Client: The target is a Veronia pacifica protein containing a bacteriophage CI repressor C-terminal domain.

Its sequence: MDFYGLTESNALIVEQSDNRYFIDQSETKPTSGKYRIDIEGSLSVNQIQRLPGKLVIDFNGERLELAESDIKVLGRVAMTMSKD

My starting nanobody: QVQLVESGGGSVQAGGSLRLSCVASGDTDSINLLGWFRQAPGKEREGVAALDTRDGSTYYADSVKGRFTVSLDNAKNTVYLQMNSLKPEDTALYYCAAFILLSSTGNEGLYRTYWGQGTQVTVSA

Modelled complex:
Amino acid sequence: MDFYGLTESNALIVEQSDNRYFIDQSETKPTSGKYRIDIEGSLSVNQIQRLPGKLVIDFNGERLELAESDIKVLGRVAMTMSKD
Amino acid sequence: QVQLVESGGGSVQAGGSLRLSCVASGDTDSINLLGWFRQAPGKEREGVAALDTRDGSTYYADSVKGRFTVSLDNAKNTVYLQMNSLKPEDTALYYCAAFILLSSTGNEGLYRTYWGQGTQVTVSA
Repeated sequence: MDFYGLTESNALIVEQSDNRYFIDQSETKPTSGKYRIDIEGSLSVNQIQRLPGKLVIDFNGERLELAESDIKVLGRVAMTMSKD
Repeated sequence: QVQLVESGGGSVQAGGSLRLSCVASGDTDSINLLGWFRQAPGKEREGVAALDTRDGSTYYADSVKGRFTVSLDNAKNTVYLQMNSLKPEDTALYYCAAFILLSSTGNEGLYRTYWGQGTQVTVSA
């Protein structure tokens, strides 16, 4: 296999609970999936669902409906691996 | 700089086993995470298994837990992936990856990533 198309890169890895989340920091417009987010200075990785005019965030099983302006999306979880 | 060379790929029938090897060279003492990723044609690359070189913790994608085991031989700078109970959906180009910590804050770290060239695994029904 030729090495072309595979380069050195940087990866942001977030460790939360027993998971390692690999973050694509270029994807900051949330649609559906897990994202690294900032709510009033509190950083976490949460599931987001986009609905018309709002975002729904799963916070420990609690459904939070927020305007997109209420959160800062820092990147999308591209890969997840769990501690065994 | 780190160089990674994979080997051990091949063709096997479903239910079979393969063991992949990845030899790391260069700045190997700086590696914090060693692991395996895979990419099937037309699909995005996905994580398979990884090993933290500091505490020996292992991490797996849910789809391979119980079937695959990652391990490290420090004396040989070689990470292994033992793949048992192989399924056709495990067919992919498997890449070794090494991660060197550049900076960290709290529960997150920025890593420099190095990739091998990949070794093909093909599992027939």

Where is the site?

Consultant: Mainly on strands. With each chain numbered sequentially, the binder's CDR3 pairs backbones with target Ser9, Ala11, Ile13 and Glu15, while CDR2 and nearby framework cover target Arg20, Phe22 and the C-terminal stretch. Structures and binding outcomes here all come from prediction, with nothing measured. Each round builds on the working design, which changes only when replacements improve it.

Client: Round one changes binder Tyr59 to Asn, Phe99 to Met and Leu110 to Val. Tyr59 hydrogen-bonds to target Arg20 and lies against Met81 through Lys83. Phe99 covers target Ala11, Ile13 and Phe22, and Leu110 grazes the paired strand.

Consultant: This is predicted to weaken binding greatly. No reliable pose emerges. Losing two interface rings is a plausible cause, but the effects cannot be separated.

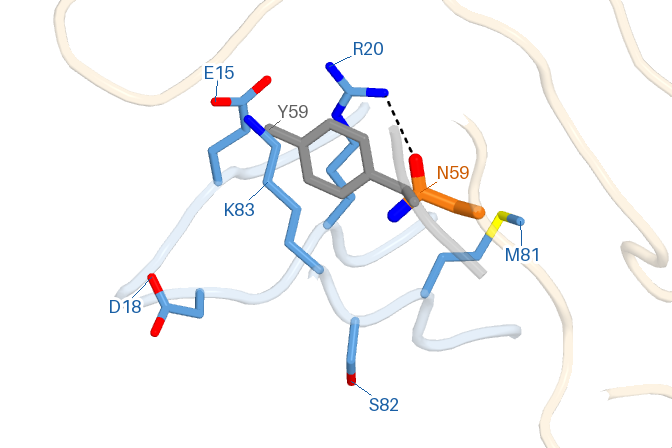
Binder Tyr59 to Asn, old side chain gray and new orange, with target residues including Arg20 and Met81 blue. Only one of the repeated predictions is pictured each time, with dashes for its possible hydrogen bonds; the discussion ignores those that don't recur across predictions.

Client: What about Tyr59 to His, by target Arg20, with Asn107 to Asp? In CDR3, Asn107 hydrogen-bonds and packs with target Glu15.

Consultant: Predicted binding weakens. His59 retains the packing without the Arg20 hydrogen bond, and Asp107 keeps only its backbone pairing. Either loss could matter.

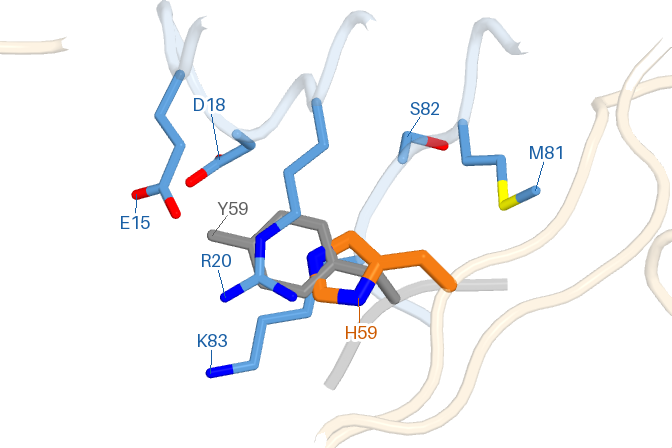
Tyr59 to His, near target Arg20 and Met81 through Lys83.

Client: And Ser57 to Pro in CDR2? The serine just brushes target Lys83.

Consultant: Expected binding is about the same, so serine stays. Proline rests against Lys83, apparently to little benefit.

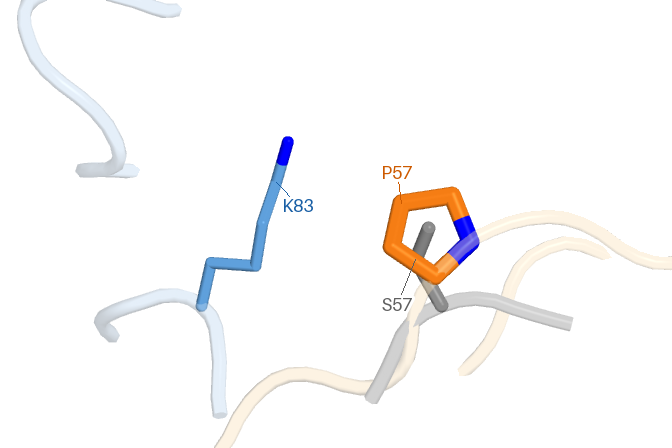
Ser57 to Pro, beside target Lys83.

Client: Asp52, also in CDR2, forms a salt bridge with target Arg20. How does Asp52 to Pro fare?

Consultant: The prediction hardly moves, and aspartate remains. Proline only skims Arg20, and binder Tyr59 loses its hydrogen bond there too, suggesting these polar links contribute little.

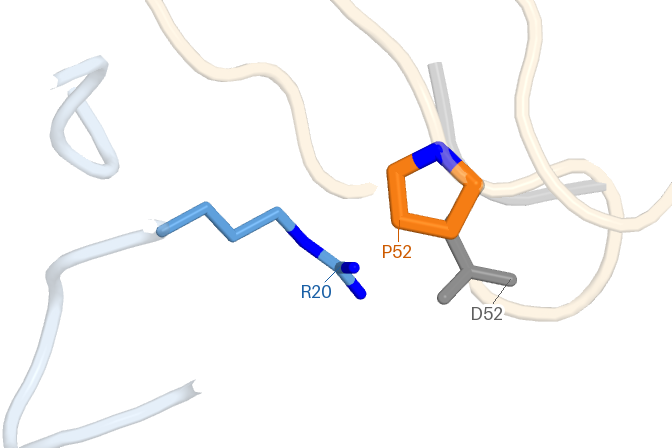
Asp52 to Pro, beside target Arg20.

Client: Next come Leu110 to Phe, Tyr111 to Lys and Thr113 to Ile. Leu110 grazes target Leu12, Tyr111 pairs with target Ala11 and covers Ile13, and Thr113 pairs with target Ser9.

Consultant: Modelled binding falls sharply. Phe110 reaches target Ile13 and Phe22, but the backbone pairings with Ser9, Ala11 and Glu15 disappear. CDR3 seems to slip out of register, perhaps for want of the tyrosine.

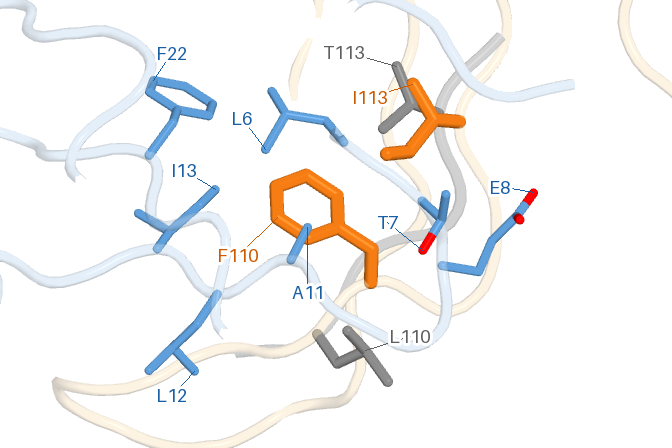
Leu110 to Phe and Thr113 to Ile, with the old binder overlaid on the new pose, near target Thr7, Ile13 and Phe22.

Client: What of Arg112 to Lys? This CDR3 arginine lies against target Glu8 in a salt bridge.

Consultant: It is predicted to leave binding essentially unchanged, and isn't kept. Lysine scarcely reaches Glu8, so that bridge may be dispensable.

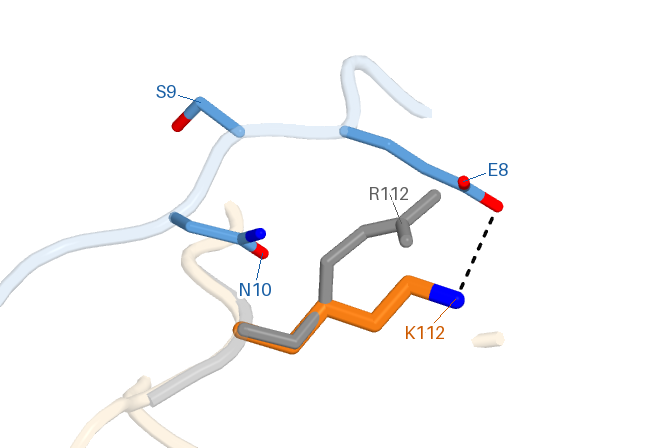
Arg112 to Lys, near target Glu8, Ser9 and Asn10.

Client: And Gly109 to Val, where the binder's backbone pairs with target Ile13?

Consultant: That replacement is predicted to strengthen binding and joins the working design. Valine preserves the pairing and adds packing against target Glu15. Its branched side chain also favors strand geometry, which may steady CDR3.

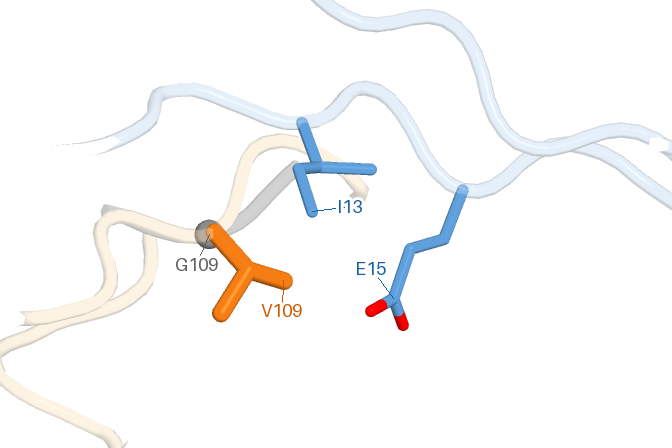
Gly109 to Val, with target Ile13 and Glu15.

Client: Binder Leu110 now rests on target Leu12. What does Leu110 to Ser do?

Consultant: It weakens predicted binding, so leucine stays. Serine makes only glancing contact with target Ala11 and Leu12, probably being too small and polar to cover them.

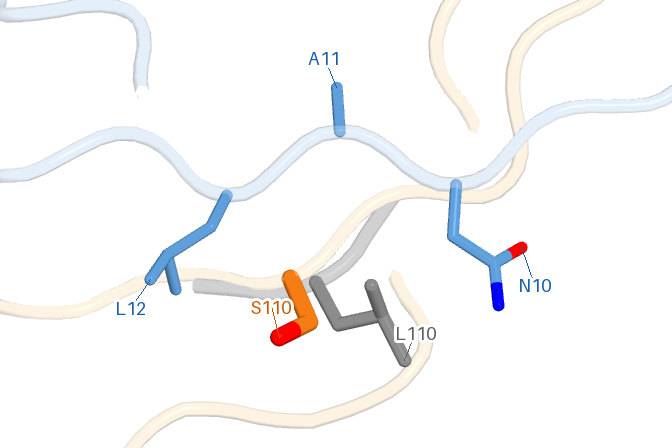
Leu110 to Ser, with target Asn10, Ala11 and Leu12.

Client: How about Thr113 to Gln, at the backbone pairing with target Ser9?

Consultant: No real change in binding is expected, and threonine remains. Glutamine adds hydrogen bonds to the backbone of target Glu8 and Asn10, but other contacts go, including binder Phe99 against target Ile13. The changes may cancel.

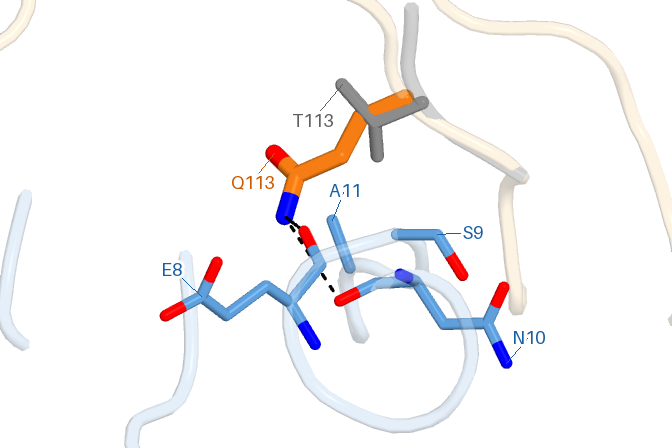
Thr113 to Gln, along target Glu8 through Ala11.

Client: Consider Val109 to Met, Leu110 to Met and Tyr114 to His. The old side chains touch target Glu15, Leu12 and Glu8, respectively.

Consultant: Together they are predicted to weaken binding and are dropped. Those contacts persist, and His114 adds a hydrogen bond to Glu8, so local contacts don't explain it. Binder Lys65 does lose its hold on the target's C-terminal stretch, which might contribute.

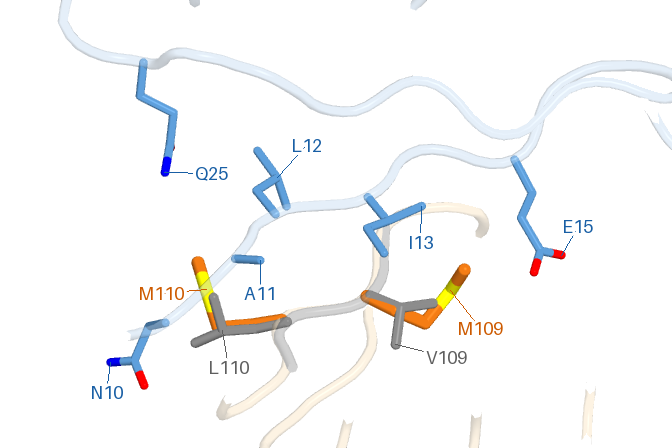
Val109 to Met and Leu110 to Met, near target Leu12, Ile13 and Glu15.

Client: Back at the light contact with target Lys83, what about Ser57 to Gly?

Consultant: Computed binding stays level, so serine is retained. Glycine has no lasting target contact. With proline also neutral, this position seems tolerant.

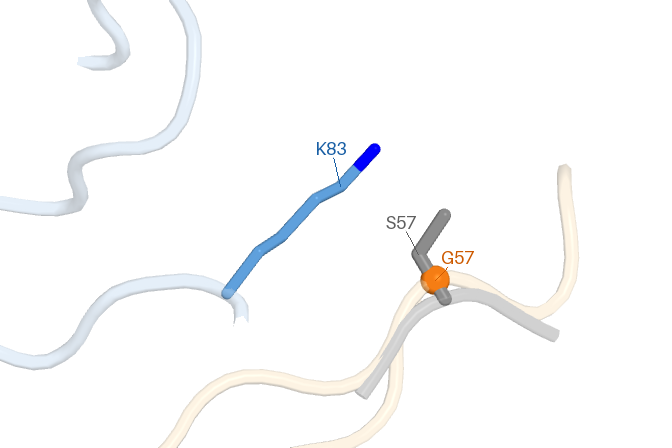
Ser57 to Gly, beside target Lys83.

Client: Now Tyr59 to Phe with Thr113 to Val. Tyr59 hydrogen-bonds to target Arg20, and Thr113 pairs with target Ser9.

Consultant: Predicted binding strengthens, and both enter the working design. Phe59 loses the hydrogen bond but keeps its packing and reaches target Asp18. Val113 stays paired and adds contact with target Ala11. Nonpolar packing may suit both spots, though neither replacement is isolated.

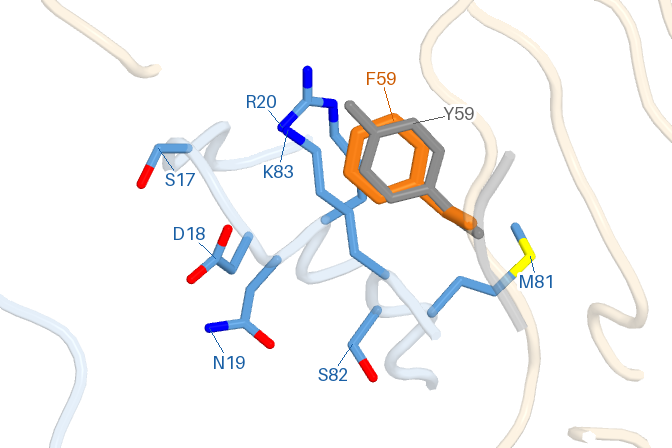
Tyr59 to Phe, near target Asp18, Arg20 and Met81.

Client: What about Phe59 to His with Arg112 to Ser? Phe59 sits against target Asp18, Arg20 and the C-terminal stretch, while Arg112 bonds with target Glu8 and Asn10.

Consultant: The pair is expected to weaken binding, so neither stays. His59 hydrogen-bonds to Arg20 but leaves Asp18, and Ser112 gives up both of arginine's bonds. The smaller ring, the lost charge or both could be responsible.

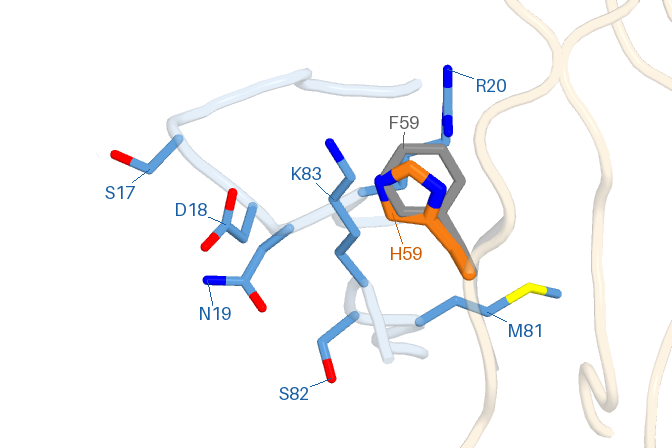
Phe59 to His, near target Asp18, Arg20 and Met81.

Client: And Leu110 to Met with Val113 to Asn? Their side chains currently meet target Leu12 and Ala11, respectively.

Consultant: Binding is modelled as weaker, and the working design stands. Met110 still touches Leu12, while Asn113 trades Ala11 for extra contact with target Ser9. Asparagine's poorer fit to strands may matter, as may lost framework contacts with the target's N-terminus.

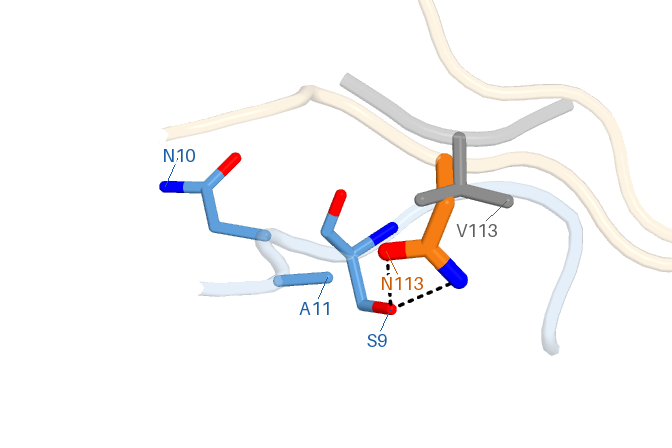
Val113 to Asn, with target Ser9, Asn10 and Ala11.

Client: Take Leu33 to Phe, Tyr111 to Leu and Tyr114 to Trp. Leu33, in CDR1, skims target Ile13 and Glu15. Tyr111 covers both and hydrogen-bonds to Glu15, and Tyr114 leans on target Glu8.

Consultant: A large loss of binding is predicted, so none is kept. Phe33 presses against target Ile13, Arg20 and Met81, Leu111 loses Glu15, and the pose shifts. Added bulk or the missing Tyr111 ring may unseat the binder.

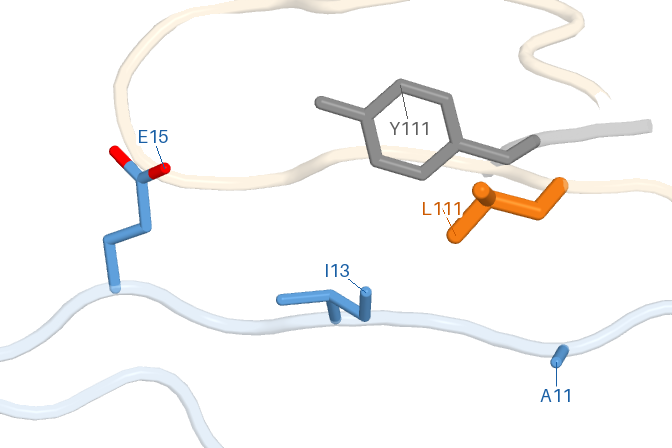
Tyr111 to Leu, with target Ala11, Ile13 and Glu15.

Client: How about Ala50 to Tyr, Glu108 to Asp and Leu110 to Phe? Ala50, in CDR2, touches target Met81. The other two meet target Leu12, and Glu108 forms a salt bridge with target Arg36.

Consultant: These are predicted to strengthen binding, and all carry forward. Tyr50 spans target Arg20, Phe22 and Met81, Asp108 keeps the bridge, and Phe110 stays on Leu12. Tyrosine's broader coverage is a plausible reason, but credit belongs to the set.

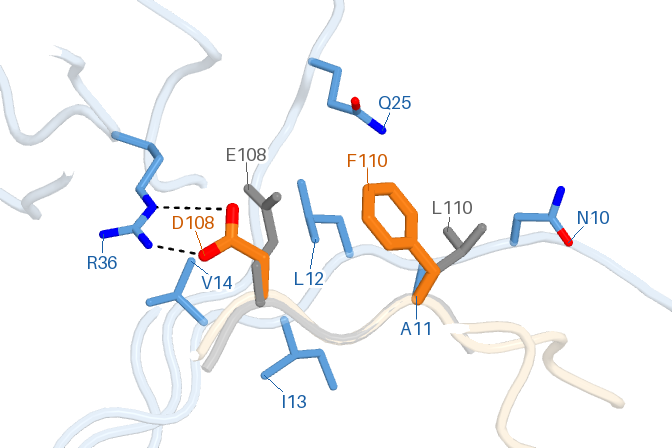
Glu108 to Asp and Leu110 to Phe, near target Leu12 and Arg36.

Client: Which design comes out best?

Consultant: The one combining Ala50 to Tyr, Tyr59 to Phe, Glu108 to Asp, Gly109 to Val, Leu110 to Phe and Thr113 to Val. It is predicted to bind far better than the start, with a confidently modelled interface.

Its sequence: QVQLVESGGGSVQAGGSLRLSCVASGDTDSINLLGWFRQAPGKEREGVAYLDTRDGSTFYADSVKGRFTVSLDNAKNTVYLQMNSLKPEDTALYYCAAFILLSSTGNDVFYRVYWGQGTQVTVSA

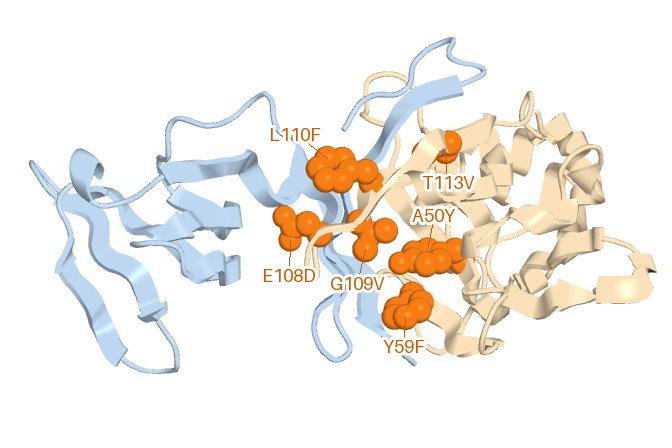
The final complex, target pale blue and binder pale orange, with changed side chains as orange spheres.

Client: So what does this target want from a binder?

Consultant: The predictions favor a CDR3 held in register, with binder positions 107, 109, 111 and 113 paired to target Glu15, Ile13, Ala11 and Ser9. Valine at 109 is the only gain shown alone. The favored loop also has a large hydrophobic residue at 110 over target Leu12, tyrosine at 111, valine at 113 and an acid at 108 facing target Arg36. Aromatic rings at binder 50, 59 and 99 cover the patch around target Arg20, Phe22 and Met81.

They disfavor serine at 110 and, with less certainty because replacements come grouped, methionine there, histidine or asparagine at 59, and losing Tyr111. Extra hydrogen bonds are no guarantee of stronger predicted binding, so preserve the strand pairing and its packing first.